Designing a minibinder against a bacterial acyl-CoA transferase

The site on this bacterial acyl-CoA transferase mixes exposed hydrophobic side chains with charged groups and polar loops. A binder has to cover the greasy patches while compensating any polar group it takes out of water. The structures and binding effects described here all come from computation, and none has been measured.

Target sequence: MWLPIRKHPQPVVVARHSRFNQILLGILLSFSSWLWAETNPHHIALIYAHTPEELSRILDQAEAWADARQSYPEQAIALVLHGNEANAFVKHNYQMYRALVDKAAKLDAFNVVDIKICETWMGINRIRRDQLPAFVDTVPFGPAEEERLIESGYQQF

Starting binder, 64 residues: QLEEKKFKRRARRLLRRKGIDEEDIDILIKVIRYYMFQAGGRKPFKEIVKVVAKGFKKAKKAKQ

Predicted structure:
């Protein structure tokens, strides 16, 4: 039985040791700058049940997280709403969701959360932009925005 | 199971007609299923597919 190929073809890596060290130092300096820029990761809070109650719990957690810090975070926690939880921000429903909406407005004003509502959800529910508070943003398709943020390095909150 | 197979087949057909790539069809079916459930039968299936496909295409176009 022949040996696995992985052992045989490796001498080239060793032969470049001195040039590899010079390239490695240049790479390390570049990676140090890149890693330094990544010392403050972006966060995304994923919503699974898509209820106003789940959204309220996430906002409570974001508030507690911000309160435990010495300063407000440099980068807000992203929240992409593309289900029933988005109903909490429809202006007609404000009386029912007053506590949730007021907390979200406060957390947005202090850069703790960044709330994005799915335009597809709005279209399904016939919600116009003027029926939502000024402090929320909209995105064309919520699941795609979540994927985009995760692929760019956002970590689950 | 019969209704699930019919739902998927019909949704795939409509999504293909709207130019949705095969790799994206399965996630859009999940989104359509959710909005069908949320509507409780009060919104036409074809309207939900149309709105979901439009939103997805707009998002994909923005990615360039």
């Amino acid at each position: 039985m022949w040996l696995p190929i992985r052992k045989h073809p490796q001498p080239v890596v060793v032969a470049r040791h001195s040039r590899f060290n010079q390239i490695l130092l240049g790479i390390l300096l570049s990676f140090s700058s890149w890693l330094w820029a990544e010392t403050n990761p972006h966060h995304i809070a994923l919503i699974y049940a898509h209820t106003p109650e789940e959204l309220s719990r996430i906002l409570d957690q974001a508030e507690a997280w911000a309160d435990a810090r010495q300063s407000y975070p440099e980068q807000a926690i992203a929240l992409v709403l593309h289900g029933n939880e988005a109903n909490a921000f429809v202006k007609h429903n404000y009386q029912m969701y007053r506590a949730l909406v007021d907390k979200a407005a406060k957390l947005d004003a202090f850069n703790v959360v960044d709330i994005k509502i799915c335009e597809t959800w709005m279209g399904i529910n016939r919600i116009r932009r003027d029926q939502l508070p000024a402090f929320v943003d909209t995105v064309p398709f919520g699941p795609a925005e979540e994927e985009r943020l995760i692929e760019s390095g956002y970590q689950q909150f | 199971q019969l209704e699930e197979k019919k739902f998927k087949r019909r949704a795939r057909r409509l999504l293909r007609r709207k130019g949705i790539d095969e790799e994206d069809i399965d996630i859009l079916i999940k989104v359509i299923r959710y909005y069908m459930f949320q509507a409780g039968g009060r919104k036409p299936f074809k309207e939900i597919v149309k709105v979901v496909a439009k939103g997805f295409k707009k998002a994909k176009k923005a990615k360039q």

The binder engages the site mainly through its second and third helices. Its Leu28, Val31 and Phe56 gather around the target's Phe141, while its Tyr35, Lys43, Ile48 and Val51 meet the target's Ile124. Each trial is compared with the current lead, which is initially this starting design.

Trial 1. A59G in the binder: predicted to bind far more poorly than the current lead. Ala59, on the third helix, only grazes the target's Pro140, Phe141 and Ala144, and the variant cannot be placed reliably on the target. So light a contact hardly explains the loss, but glycine's flexibility may weaken the helix.

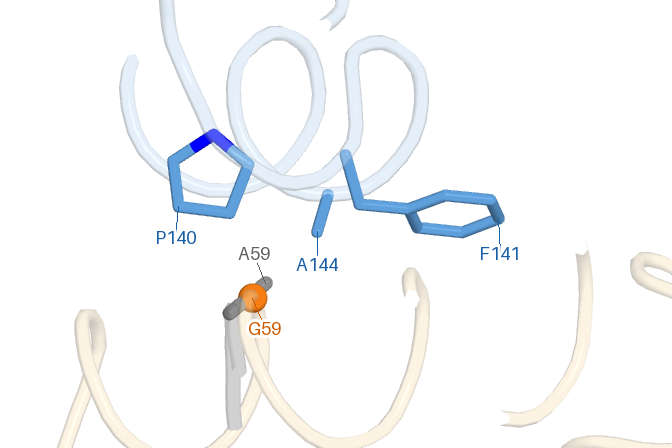
A59G near the target's Pro140, Phe141 and Ala144, with the old side chain gray, the new one orange and target residues blue. Throughout, dashed lines are the polar contacts of just the one model drawn; the description keeps to bonds found in a majority of the models.

Trial 2. Should the binder carry F56M, its predicted affinity falls sharply. Phe56, also on the third helix, rests against the target's Phe141, and with methionine no dependable binding geometry emerges. Methionine is hydrophobic but flexible, which suggests that the flat, rigid ring matters here.

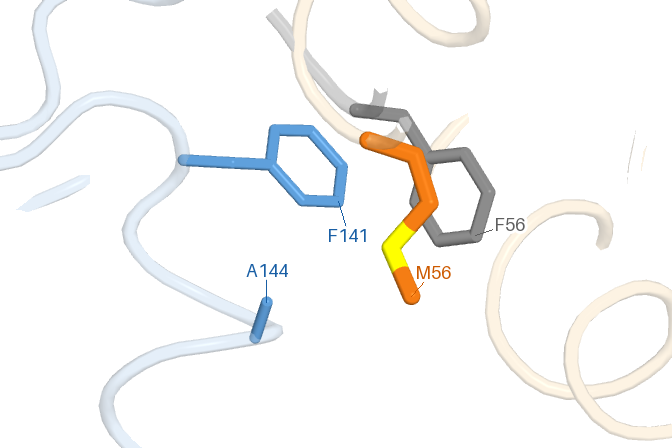
F56M beside the target's Phe141 and Ala144.

Trial 3. Taken on its own, Q38L appears to disfavor binding strongly in the model. Gln38, on the second helix, hydrogen-bonds to the target's Asn125. Leucine cannot do so, and the modelled complex becomes uncertain. This position probably needs a polar side chain.

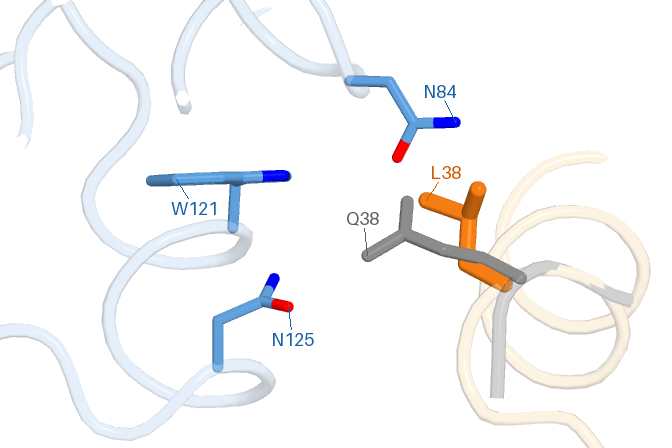
Q38L with the target's Asn84, Trp121 and Asn125.

Trial 4. A59M in the binder: likely a poorer binder than the current lead, by prediction. Methionine presses against the target's Phe141 and Ala144, which alanine only brushes, but elsewhere the binder's Gln38 loses its hydrogen bond to the target's Asn125. The added bulk may shift the binder, costing more than the new contact returns.

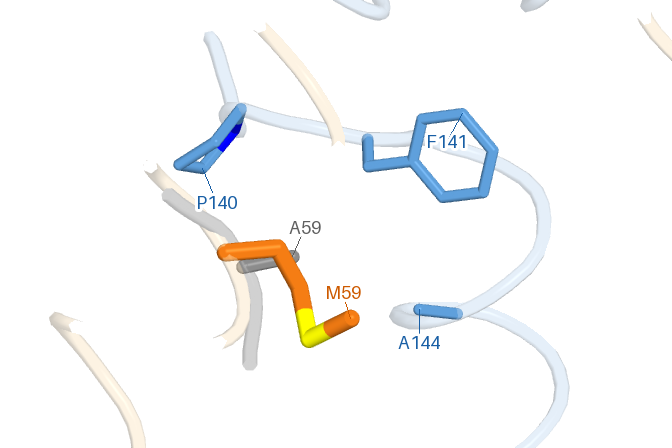
A59M near the target's Pro140, Phe141 and Ala144.

Trial 5. Should the binder carry V31A+F56Y+A59R, its computed affinity drops steeply, and its position on the target becomes unclear. All three original residues reach the target's Phe141, Ala59 only lightly. The substitutions shrink one hydrophobic side chain, add a hydroxyl to another and introduce a long cation, so none can be blamed individually.

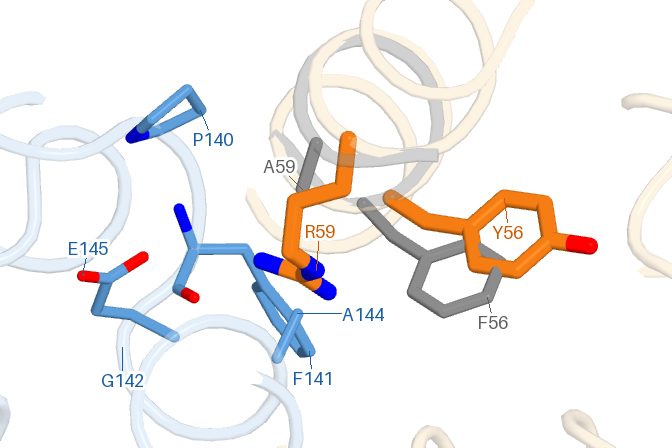
A59R and F56Y, with the variant laid onto the earlier design's pose, near the target's Pro140, Phe141, Ala144 and Glu145.

Trial 6. On its own, I48M appears highly unfavorable for predicted binding. Ile48, on the third helix, lies against the target's Ile124, whereas the methionine variant finds no convincing placement. A compact, branched side chain may fit here better than a long, mobile one.

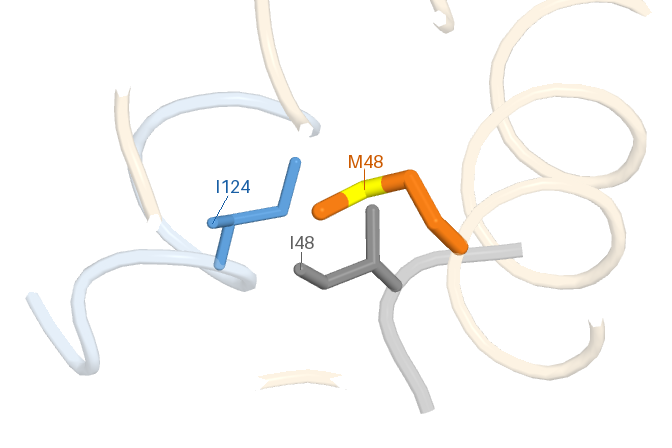
I48M beside the target's Ile124.

Trial 7. F56Q in the binder: expected to be a much poorer binder than the current lead. Glutamine replaces the ring that meets the target's Phe141 with a polar amide, and the complex cannot be modelled with confidence. An amide is presumably poor cover for an aromatic surface.

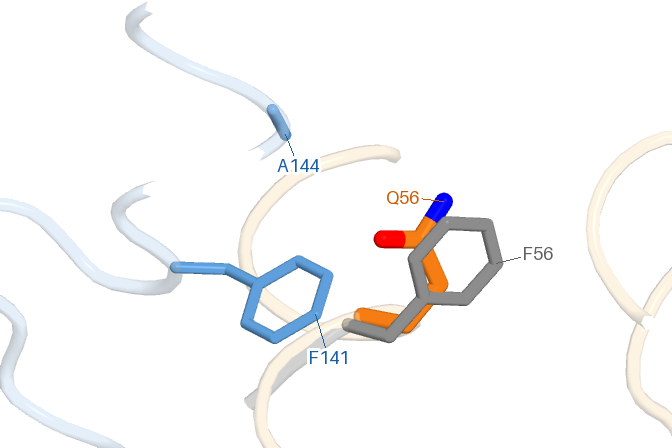
F56Q with the target's Phe141 and Ala144.

Trial 8. With L28G+Y35F+K58M, the binder's predicted affinity falls a long way, and no reliable arrangement remains. In the current lead, Leu28 touches the target's Phe141, Tyr35 hydrogen-bonds to the backbone of its His82, and Lys58 forms a salt bridge with its Glu119. The substitutions remove the side chain, hydroxyl and charge suited to those jobs, and their costs cannot be separated.

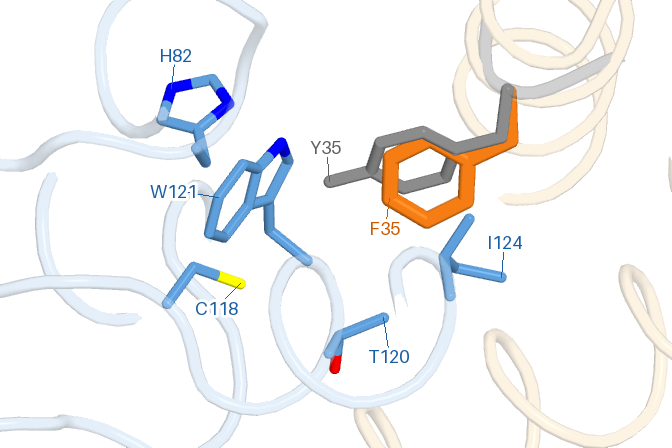
Y35F, with the variant laid onto the earlier design's pose, near the target's His82, Trp121 and Ile124.

Trial 9. Taken alone, V52L appears to work heavily against binding in the calculation. Val52, on the third helix, sits against the target's Thr120, and leucine leaves the docking uncertain. Both residues are hydrophobic, so the likelier problem is leucine's extra length or different branching.

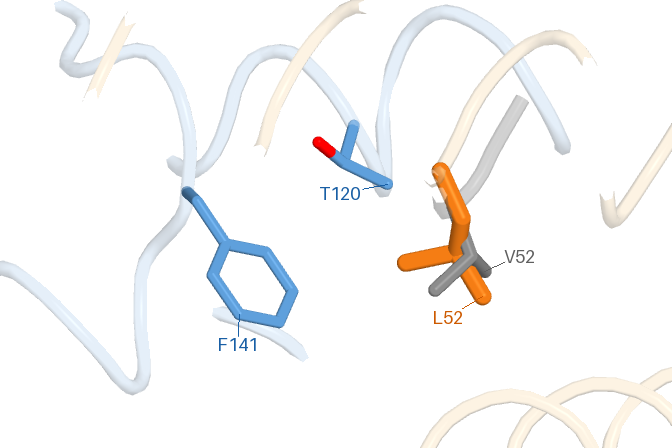
V52L with the target's Thr120 and Phe141.

Trial 10. F56K in the binder: predicted to fall far short of the current lead. Lysine puts a flexible, charged chain where a ring meets the target's Phe141, and the model offers no trustworthy complex. As with methionine and glutamine, losing the ring is a plausible cause.

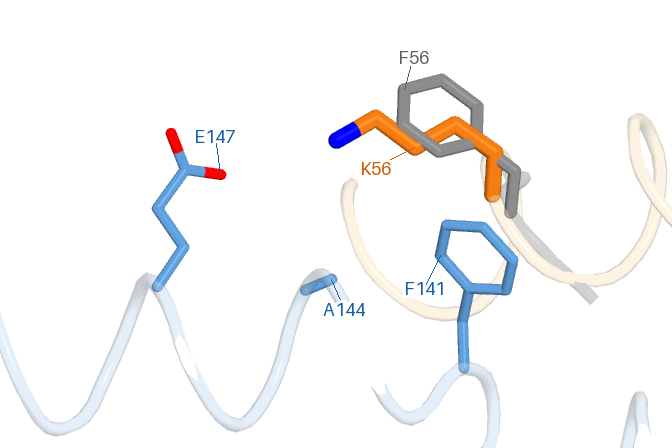
F56K near the target's Phe141, Ala144 and Glu147.

Trial 11. Should the binder carry V31E, its predicted affinity rises. On the second helix, Val31 contacts only the target's Phe141. Glutamate keeps that contact, reaches Pro143 and hydrogen-bonds to His82, apparently using its carbon chain for the hydrophobic surface and its carboxylate for the histidine. The binder's Ile27 also gains contact with the target's Pro143, and its Val52 with Phe141. This variant becomes the current lead.

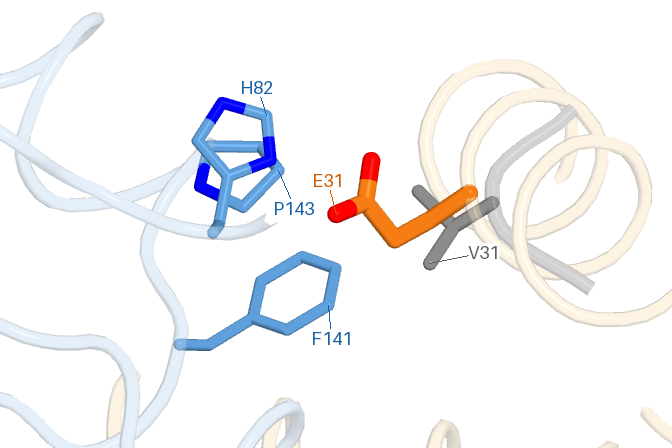
V31E with the target's His82, Phe141 and Pro143.

Trial 12. By itself, K43W appears to disfavor modelled binding greatly. Lys43, in the loop between the binding helices, leans on the target's Ile124 and hydrogen-bonds to its backbone, though it lies near the like charge of Arg126. Tryptophan keeps the nonpolar contact and removes the repulsion but loses the hydrogen bond, which seems the more valuable feature.

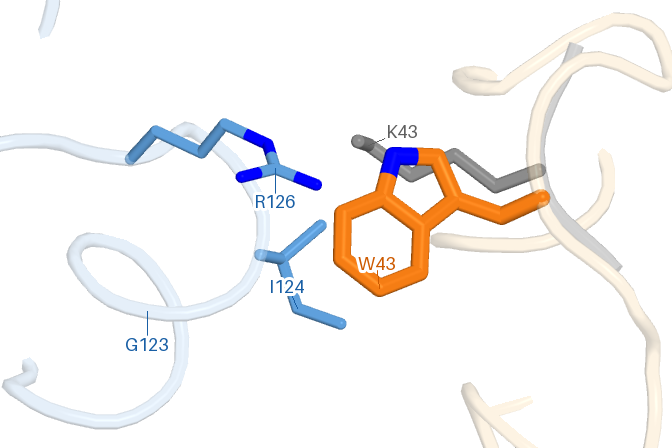
K43W near the target's Gly123, Ile124 and Arg126.

Trial 13. F56N in the binder: computed to bind much more weakly than the current lead. Asparagine still touches the target's Phe141, so contact alone is not enough. A small polar amide probably cannot match the broad nonpolar face of phenylalanine.

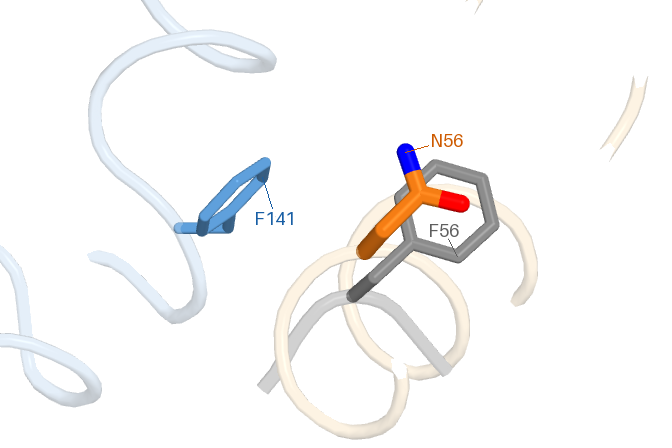
F56N beside the target's Phe141.

Trial 14. Should the binder carry K58F, its affinity is expected to drop sharply. Phenylalanine preserves this third-helix position's contact with the target's Pro140 but gives up the salt bridge to Glu119. The charge pair therefore seems to be an important part of what lysine provides.

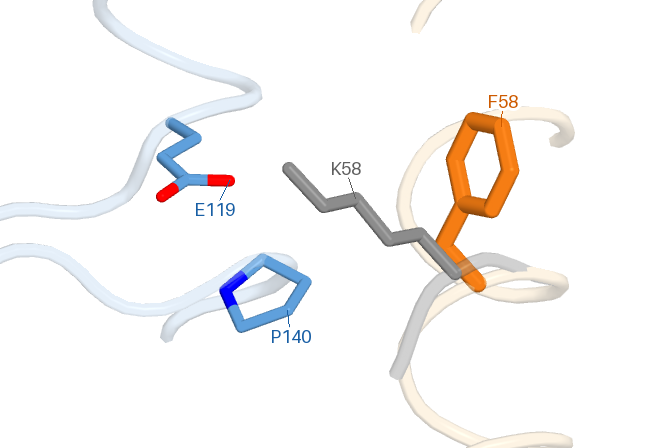
K58F with the target's Glu119 and Pro140.

Trial 15. Taken on its own, F56W appears strongly detrimental to predicted binding. Tryptophan retains contact with the target's Phe141 and adds Ala144, so the contacts do not explain the loss. Together with the other substitutions here, it suggests a need for phenylalanine's particular size and shape, beyond aromatic character.

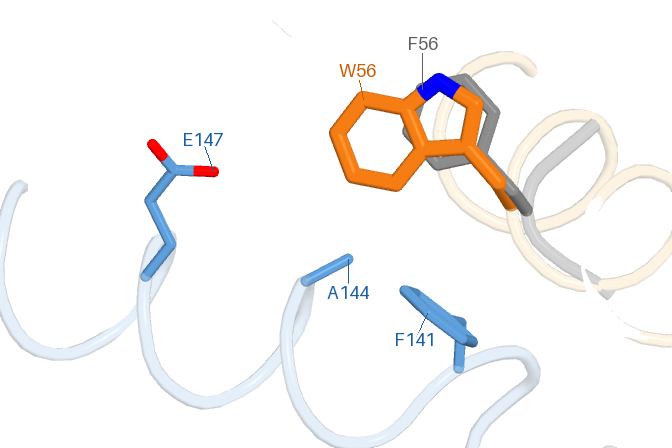
F56W near the target's Phe141, Ala144 and Glu147.

Trial 16. K43V+I48V+A59Y in the binder: likely a far poorer binder than the current lead, according to the model. Val43 loses the backbone hydrogen bond to the target's Ile124 and scarcely reaches that residue, while Val48 stays in contact with it. Tyr59 lies against the target's Phe141 and Ala144, and the binder's Glu31 loses its bond to the target's His82. The pattern echoes trials 4 and 12, but no single cause is isolated.

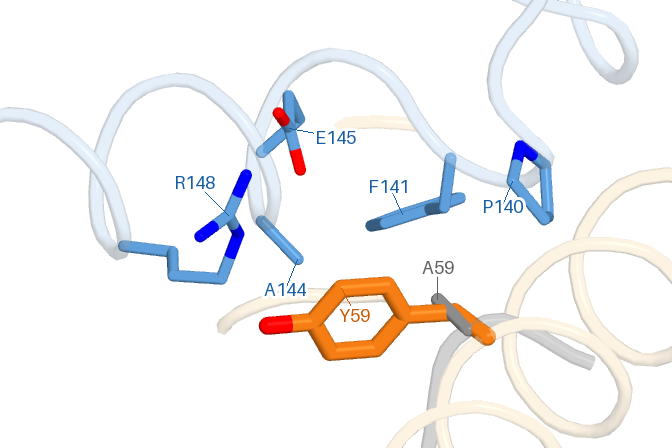
A59Y with the target's Pro140, Phe141, Ala144, Glu145 and Arg148.

Trial 17. Should the binder carry Q38E, its computed affinity rises. In the current lead, Gln38 no longer bonds to the target's Asn125 and only skims Asn84. Glutamate hydrogen-bonds to the target's Trp121, Asn125 and Asn84 backbone. A carboxylate accepts hydrogen bonds well, so it plausibly suits these donors better than an amide or leucine does. Q38E joins V31E in the current lead.

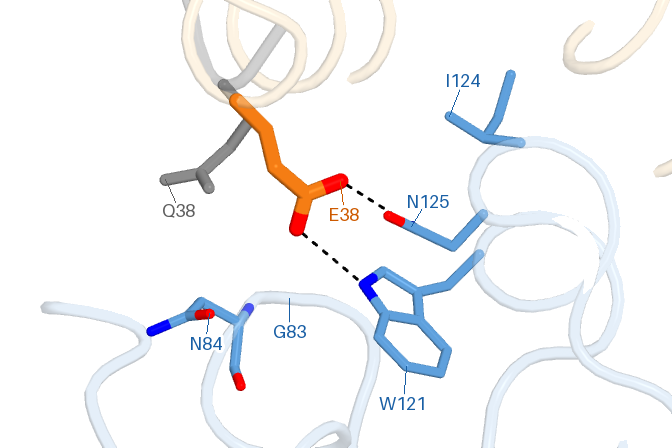
Q38E among the target's Gly83, Asn84, Trp121, Ile124 and Asn125.

Trial 18. Taken together, I27M+Y34M+A39T appear to favor binding in the prediction. Along the second helix, Met27 adds the target's Phe141 to the existing Pro143 contact. Met34 stays against the target's His50 and Gly83 but lacks tyrosine's bond to the Asn84 backbone, and Thr39 brushes Ile124, where alanine has no steady contact. The binder's Glu31 and Glu38 settle against the target's His82 and Gly83 respectively, and its Tyr35 gains a bond to the Trp121 backbone, although Glu38 loses its bonds to Trp121 and Asn125. A better overall fit may outweigh those losses, but no one substitution can be credited. All three are carried forward.

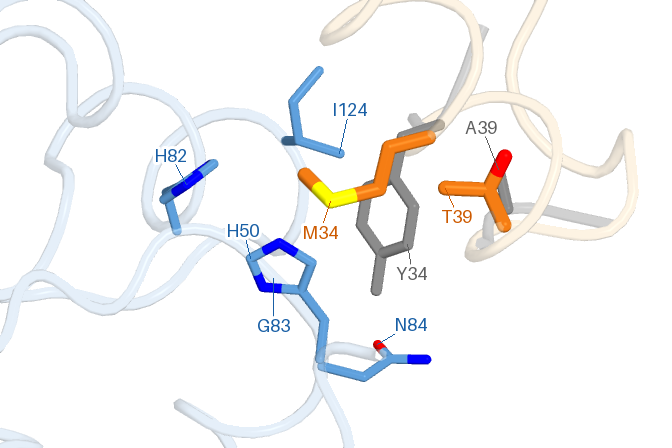
Y34M and A39T with the target's His50, His82, Gly83, Asn84 and Ile124.

Trial 19. E31D in the binder: predicted to be about on par with the current lead. Aspartate keeps the hydrogen bond to the target's His82 and the contacts with Phe141 and Pro143, but no longer nestles against the histidine. The binder's Met34 picks up contact with His82 and its Ala59 with the target's Pro140, while its Tyr35 loses the Trp121 backbone bond. The carboxylate seems to matter more than chain length, and Glu31 is retained.

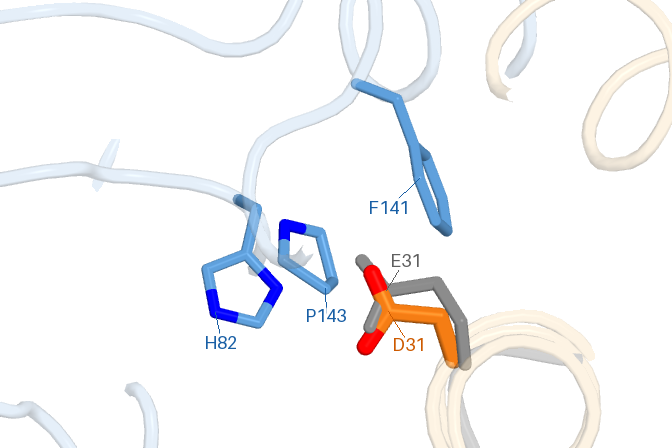
E31D with the target's His82, Phe141 and Pro143.

The best design overall comes from trial 18 and carries I27M+V31E+Y34M+Q38E+A39T. It is predicted to bind far better than the starting design, with a confidently modelled interface.

Final binder: QLEEKKFKRRARRLLRRKGIDEEDIDMLIKEIRMYMFETGGRKPFKEIVKVVAKGFKKAKKAKQ

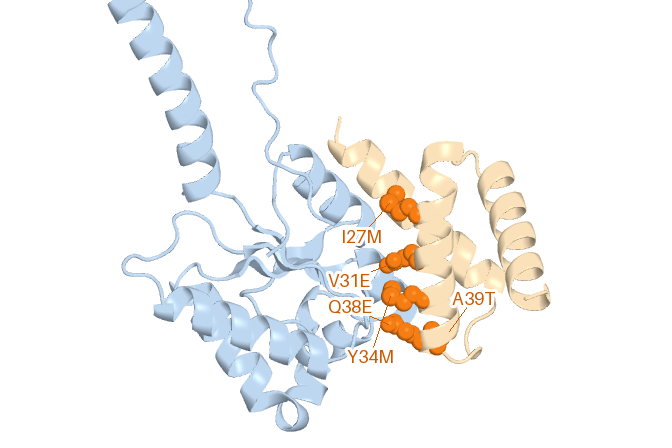
The whole final complex, with the target pale blue, the binder pale orange and side chains that differ from the start shown as orange spheres.

The predictions favor close-fitting hydrophobic cover for the target's Phe141 and Ile124. Around Phe141, the binder supplies Met27, Leu28, Val52 and Phe56, and every replacement tried for Phe56 fares much worse. Around Ile124, it supplies Tyr35, Lys43, Ile48 and Val51. Branched residues of the original size are preferred at binder positions 48 and 52, and alanine at 59.

At the polar parts of the site, the predictions favor either acidic residue at binder position 31 for the target's His82, glutamate at 38 for the Asn84 backbone, and lysine at 58 for Glu119. Lys43 is worth keeping despite the target's nearby Arg126, although its backbone hydrogen bond is not evident in the final model. Tyr35 bonds to the backbones of the target's His82 and Trp121, but is never tested alone, and Met27, Met34 and Thr39 are supported only as a set. The changes to avoid, on these predictions, are swapping the polar residues at 38, 43 or 58 for hydrophobic ones, placing glycine at 59, and enlarging third-helix side chains simply to gain contact.